An arginine in a surface loop, set among mostly nonpolar neighbours, was the most distinctive residue of this site on Deinococcus quinolinate synthase A (NadA). Helices and short stretches of strand completed the surface offered to the binder, a nanobody. Every structure and outcome here was computed, and none rests on a measurement of affinity.

Target sequence: MAQTTQRPSRFIPGEVRAVQGDQTQTVPCVRLADLPGAALHRMLDHAGWALTHERSGLAIRALLPTERVGRRLMRRLAGHNFDREQAEIIRDEQLTADVLGHASQLTGEQLYAHNPDGTWTLTF

Starting nanobody: EVQLLESGGGEVQPGGSLRLSCAASGFTFSDYYMSWYRQAPGKQREWVSTIAPSGRTIYAESVKGRFTISRDNAKNTLYLQMSSLRAEDTAVYYCAKHNNYFSHKVEDHWDYWGQGTLVTVKP

Folding the sequences together gives this model.
């Protein structure tokens, strides 16, 4: 018998309530079955994409430059559970490190301009 | 205004050690996750290590056991102690400040990076 047979994770279309600034809207999203409680959608008030915590409508990570980057982030986070209260997620330091590490790596050098003062600016 | 200034890079022989520092200002340093990243010529930026506000540390597999991340919250300074250095560790090393979760404000999701400090491990 083969060592493992992995079914490809499928992105499932849906809608999610998103809160950005003073706006709240239900917008089209994609979900991943093995990443419960998170949904990827276009940002309301900025170019780019956000991965949003479904229960609160608040972004786990915003300013994702493309849907492809957002989908790759979701796959790297697969197996984590965002269907929890915000306080419980904040206390999960391994999850937080994974989100921050993967998100920043995926948005990388191609999407930032180096400023003369030594900082980086998103260019999309 | 968030500012991150890396220092401590230089040339070193294989098996050697270096300590990188990152002076931080413009935010409450102790409240934030901080990371080191590196970028070798022609490669994508690579995550190295993260330290939580609590002091918990997490490492990329390629550096586990050789690198130690730490922070001094009283001095607003992030450190990376590198030992057993190898040629593949040659890169520009960047300090990064991460956002907190669950903000409705776009600017709270902005990554902040320093200018970087070059580490060269001689062949």
């Amino acid at each position: 018998m083969a060592q493992t047979t992995q079914r490809p994770s499928r992105f499932i279309p849906g809608e999610v309530r998103a809160v950005q600034g003073d706006q709240t809207q239900t917008v089209p999203c994609v979900r991943l079955a093995d990443l419960p409680g998170a949904a990827l959608h276009r940002m309301l008030d900025h170019a780019g994409w956000a991965l949003t915590h479904e229960r609160s409508g608040l972004a786990i990570r915003a300013l994702l430059p493309t849907e492809r980057v957002g989908r790759r982030l979701m796959r790297r986070l697969a197996g984590h559970n965002f269907d929890r209260e915000q306080a419980e997620i904040i206390r999960d330091e391994q999850l937080t490190a994974d989100v921050l590490g993967h998100a920043s790596q995926l948005t990388g050098e191609q999407l930032y301009a180096h400023n003369p003062d030594g900082t980086w600016t998103l260019t999309f | 205004e968030v500012q991150l200034l890396e220092s401590g890079g230089g040339e070193v022989q294989p098996g050697g050690s270096l300590r990188l520092s990152c002076a931080a200002s413009g935010f409450t340093f102790s409240d934030y996750y901080m990371s080191w990243y590196r970028q070798a010529p022609g490669k994508q930026r690579e995550w190295v290590s993260t330290i939580a506000p609590s002091g918990r540390t997490i490492y990329a597999e390629s550096v586990k056991g050789r690198f130690t991340i730490s922070r001094d919250n009283a001095k607003n300074t992030l450190y990376l102690q590198m030992s057993s250095l190898r040629a593949e560790d040659t890169a520009v090393y960047y300090c990064a400040k991460h956002n907190n979760y669950f903000s409705h404000k776009v600017e709270d999701h902005w990554d902040y990076w320093g200018q970087g400090t070059l580490v060269t491990v001689k062949p």

Residues are numbered sequentially along each chain, not by an antibody scheme. At the start that arginine, target R61, formed a salt bridge with D111 in the binder's CDR3, while CDR1 and CDR2 lay against the target helix bearing E93, A97 and L100. Each candidate was made from the best design so far, the incumbent, and compared with it.

## Candidate 1

H98Y/Y101F/F102N was predicted to be harmless but no improvement, so the starting design stayed. The pose shifted, and binder F101 took over the patch around target H53, I89 and I90 that F102 had occupied, while N102 kept the backbone hydrogen bond to target A59. One ring apparently stood in for another.

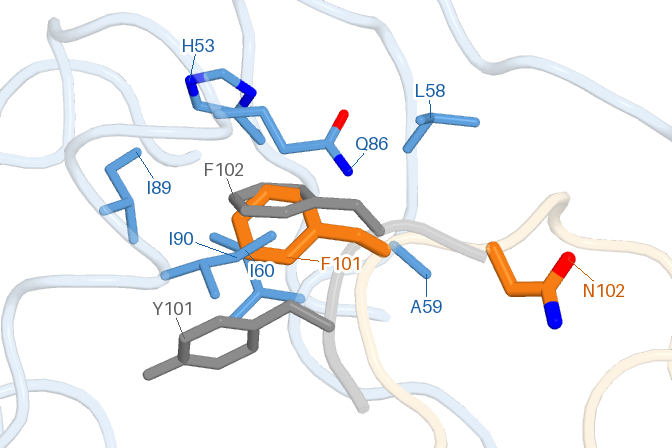
Y101F and F102N near target H53, A59, I89 and I90, with old side chains gray, new ones orange and target residues blue. Only one of the repeated predictions is pictured each time, with dashes for its possible hydrogen bonds; the discussion ignores those that don't recur across predictions.

## Candidate 2

W110Y was expected neither to help nor to hurt, and was not kept. Tyrosine touched target L63, as tryptophan had, and also reached T121. The larger ring seemed to offer nothing special at this CDR3 position.

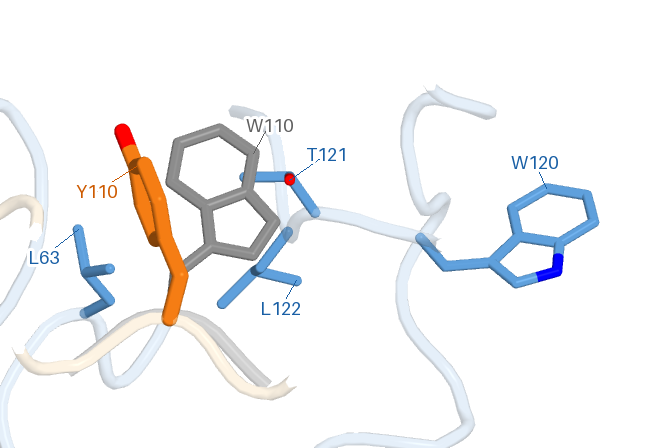
W110Y beside target L63, W120, T121 and L122.

## Candidate 3

I58F made the nanobody far more likely to bind, by the model, and gave a new incumbent. Isoleucine at this CDR2 position had met only target A97, whereas phenylalanine also lay against E93 and Q94. A broad ring can cover both a small alanine and the carbon stems of polar neighbours, which probably explained the gain. Binder Y37 also acquired a hydrogen bond to the backbone of target G101.

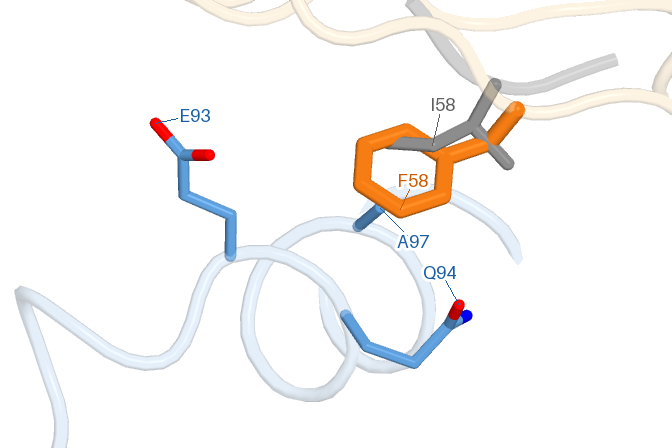
I58F with target E93, Q94 and A97.

## Candidate 4

H104R/W110R was predicted to be helpful, and both CDR3 changes were carried forward. Binder R104 kept the backbone pairing with target G21, added a further hydrogen bond to it and reached Q20. Binder R110 largely gave up the tryptophan's contacts with target L63, Y112 and L122, while binder H98 gained a hydrogen bond to target S104. Neither change could be credited alone.

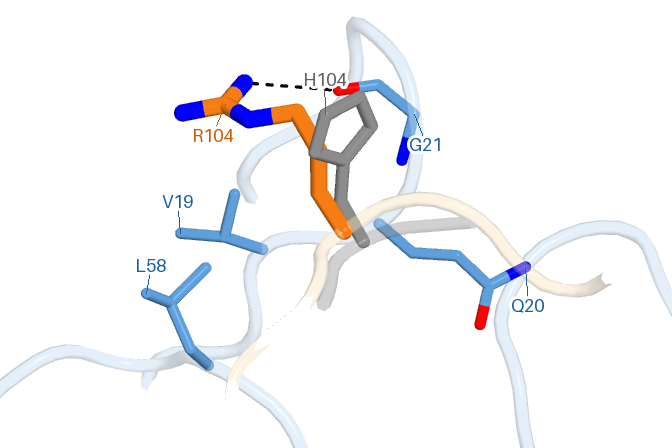
H104R near target V19, Q20 and G21.

## Candidate 5

D111S was expected to hurt and was set aside. The binder's aspartate had made a salt bridge with target R61 and a hydrogen bond with target S104, but serine only grazed them. It was probably too short to sustain this polar network.

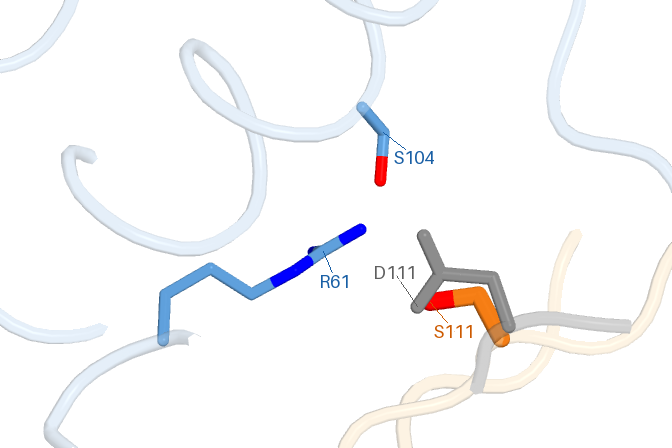
D111S with target R61 and S104.

## Candidate 6

N99G/F102L/D111Q left predicted binding about level, and the incumbent stood. Binder position 99 hardly met the target before or after, and L102 occupied much the same hydrophobic patch as phenylalanine. Binder Q111 lost the salt bridge but kept the hydrogen bond to target S104. Set beside the serine result, this suggested that polar reach mattered more than charge, though the accompanying changes could have masked a cost.

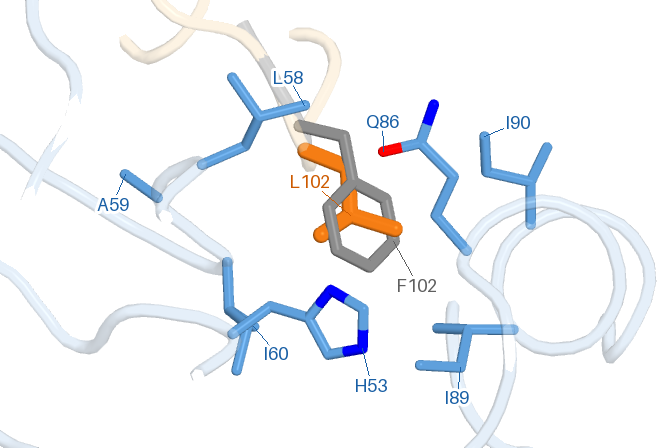
F102L among target H53, L58, I60, I89 and I90.

## Candidate 7

H109F was predicted to be harmless, with no gain to carry forward. Phenylalanine covered the same target loop residues, A59, R61, A62 and L63, without the hydrogen bonds that histidine had made to R61 and A62. Such bonds may be worth little where water can replace them.

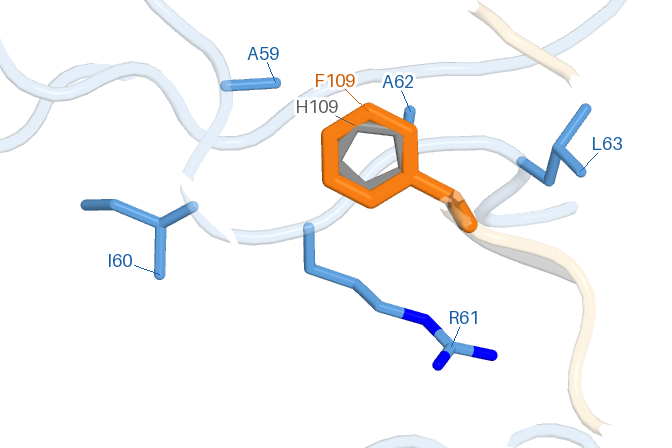
H109F along target residues A59 to L63.

## Candidate 8

With Y33F the design was less likely to bind, by the model, and the tyrosine stayed. The CDR1 ring still met target T96 and L100 but traded A97 for E93, and binder H109 lost touch with target R61. No hydrogen bond had been seen for the missing hydroxyl, so the contacts did not clearly explain the penalty.

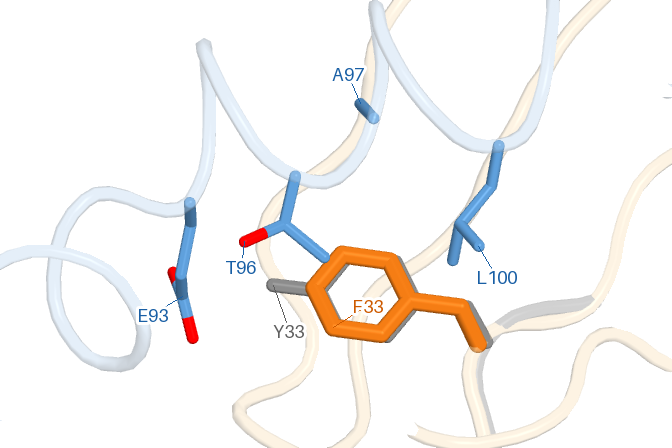
Y33F against target E93, T96, A97 and L100.

## Candidate 9

F102L/D111E was expected to make little difference and was not adopted. Leucine again sat among target I60, I89 and I90, and glutamate preserved both the salt bridge to target R61 and the hydrogen bond to S104. Each replacement conserved the local chemistry, a likely reason the pair was tolerated.

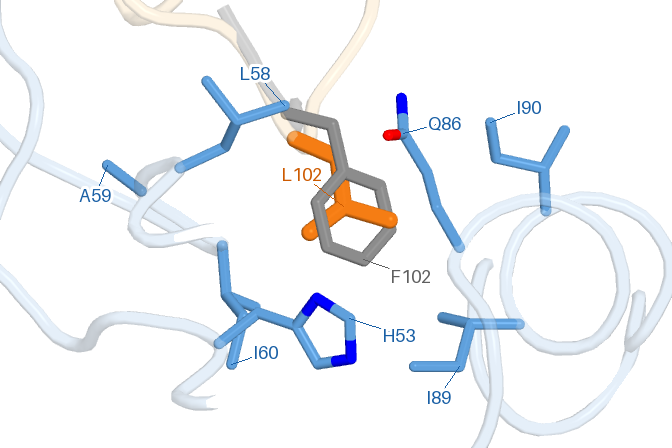
F102L near target H53, A59, I60, I89 and I90.

## Candidate 10

V106Y came out neutral in the prediction, leaving the incumbent in place. Tyrosine retained target Q20 and M43 but exchanged H46 and L63 for L44. This part of CDR3 appeared to have room for bulk without profiting from it.

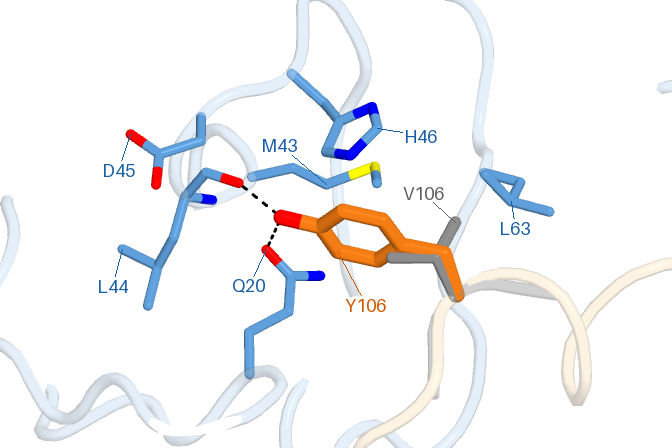
V106Y with target Q20, M43, L44, H46 and L63.

## Candidate 11

H109S was predicted to be harmless, though it did not displace the incumbent. Serine touched only target A62, giving up the histidine's hydrogen bonds and its wider coverage of the loop. A residue with many neighbours, it seemed, need not contribute much.

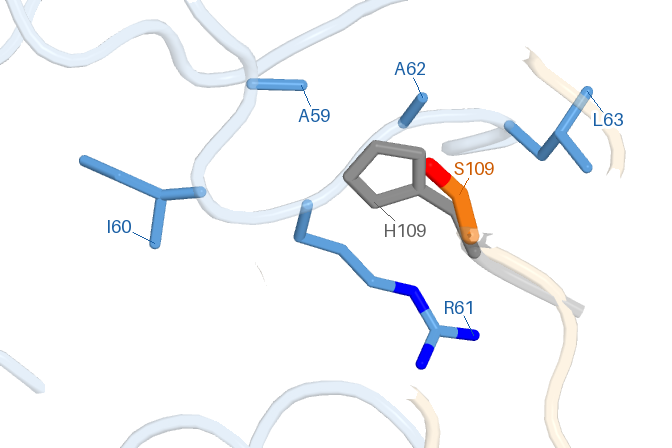
H109S beside target A59, R61, A62 and L63.

## Candidate 12

F58L was expected to hurt badly, and phenylalanine was retained. Leucine reached target A97 but not E93 or Q94, just like the original isoleucine. Hydrophobicity alone was apparently insufficient on this helix without the breadth of a ring.

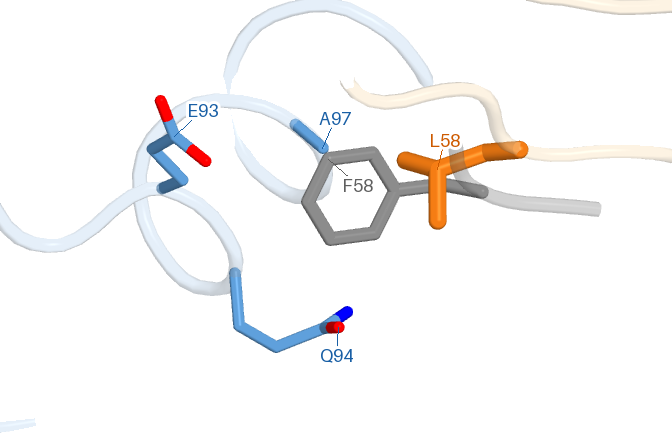
F58L with target E93, Q94 and A97.

## Candidate 13

F58L/R104F/R110T was predicted to be very harmful and was dropped. The model could not place the nanobody reliably, so there were no new contacts to interpret. F58L had been costly by itself and was a plausible cause, but the share of the other changes remained unknown.

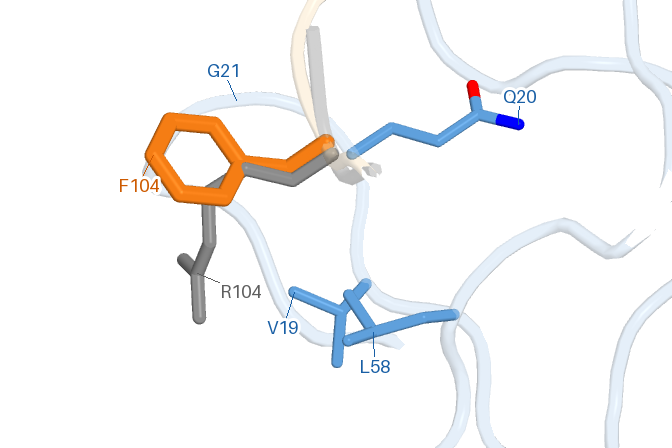
R104F with target V19, Q20, G21 and L58.

## Candidate 14

Y101L made binding more likely, by the model, and this candidate became the incumbent. The CDR3 leucine kept contact with target I60, T96 and L100, while losing V99 and the tyrosine's hydrogen bond to T96. A compact aliphatic group may have fitted this largely nonpolar spot more comfortably, although the contacts alone did not account for the gain.

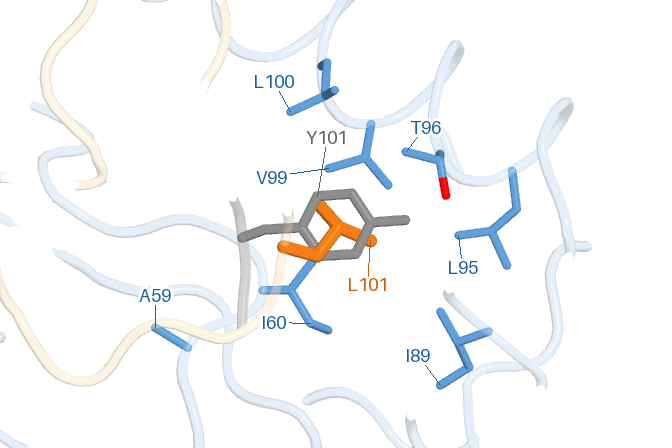
Y101L among target I60, T96, V99 and L100.

## Candidate 15

H109F, tried on the new incumbent, was expected neither to help nor to hurt, so histidine remained. The ring again followed the target loop around R61 without the hydrogen bonds. Tolerance at this position thus held with either residue at binder position 101.

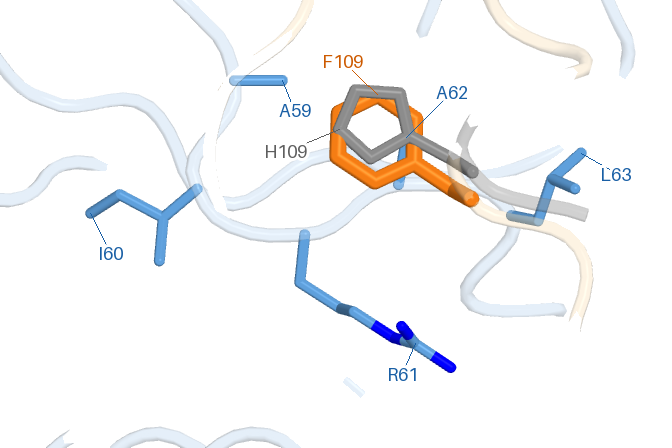
H109F near target A59, R61, A62 and L63.

## Candidate 16

H98T was predicted to be strongly harmful and was discarded. Threonine, near the start of CDR3, still touched target L100 but lost the hydrogen bond to S104, and binder Y33 and W47 lost contacts along the same helix. Since tyrosine had been tolerated here in candidate 1, albeit with other changes, side-chain size may have mattered as well as the bond.

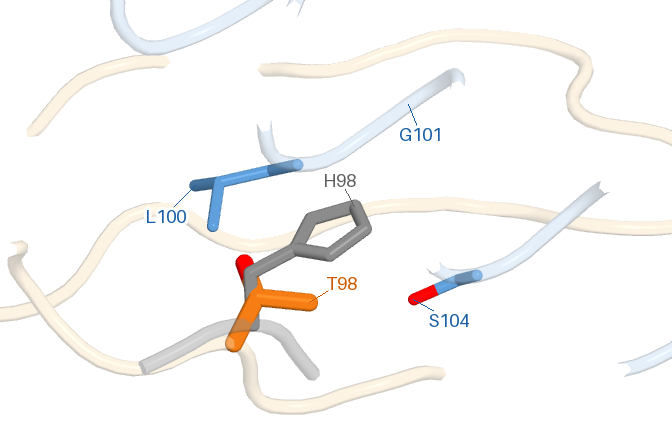
H98T beside target L100, G101 and S104.

## Candidate 17

S54R/F58T/V106M left the nanobody far less likely to bind, by the model, and the incumbent held. Binder R54 lost the serine's hydrogen bond to target E93, and T58 only brushed the helix. Binder M106 kept the valine's partners, target M43, H46 and L63. The damage therefore probably lay in CDR2, though its two changes could not be separated.

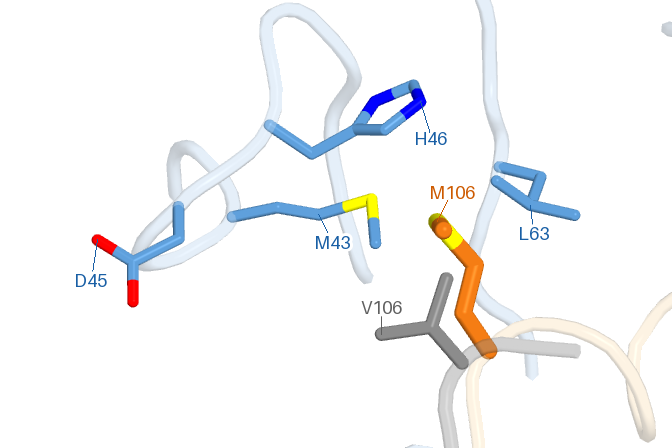
V106M with target M43, H46 and L63.

## Candidate 18

N99G/R104T/V106P was expected to help, and all three changes were kept. Binder G99 stayed at the margin of the interface, T104 preserved the backbone pairing with target G21, and P106 met target Q20, M43 and H46 while leaving L63. Glycine permits unusual backbone angles and proline restricts them, so CDR3 may have settled into a more suitable shape, but no single change was isolated.

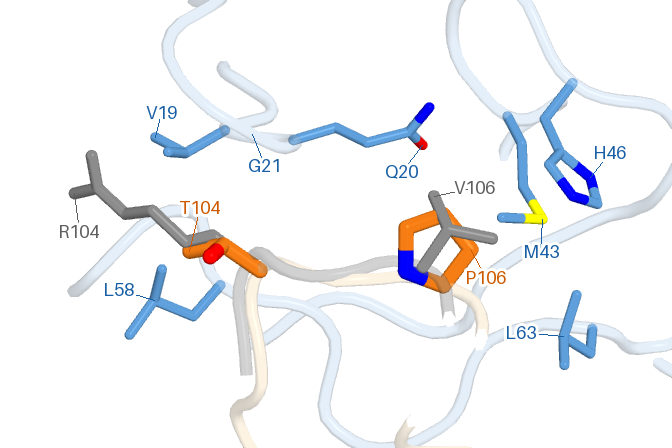
V106P and R104T near target Q20, G21, M43 and H46.

## What the target favored

Candidate 18 was the best design overall and, by the model, far more likely to bind than the start. It carried I58F/N99G/Y101L/H104T/V106P/W110R, and its interface was predicted with confidence.

Final nanobody: EVQLLESGGGEVQPGGSLRLSCAASGFTFSDYYMSWYRQAPGKQREWVSTIAPSGRTFYAESVKGRFTISRDNAKNTLYLQMSSLRAEDTAVYYCAKHGNLFSTKPEDHRDYWGQGTLVTVKP

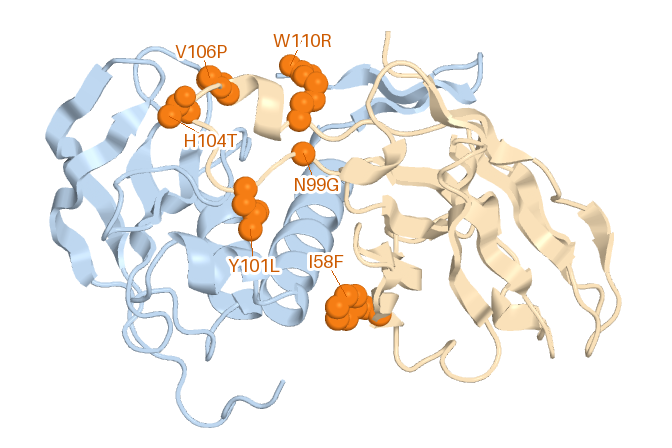
The final complex, with the target pale blue, the binder pale orange and side chains that differ from the start as orange spheres.

Above all, the predictions favored close coverage of the target helix from E93 to S104. On the binder, that meant phenylalanine at 58, tyrosine at 33 and histidine at 98. They also favored leucine at binder position 101, a hydrophobic side chain in the patch around target I89 and I90, normally supplied by binder position 102, and a polar residue at 111 long enough to bond with target S104. The salt bridge to target R61 appeared negotiable.

Binder positions 104, 106, 109 and 110 accepted varied side chains, with the backbone at 104 pairing with target G21 in every incumbent. What the predictions disfavored was an aliphatic or small residue at binder position 58, a shortened side chain at 98 or 111, and removal of the hydroxyl at 33.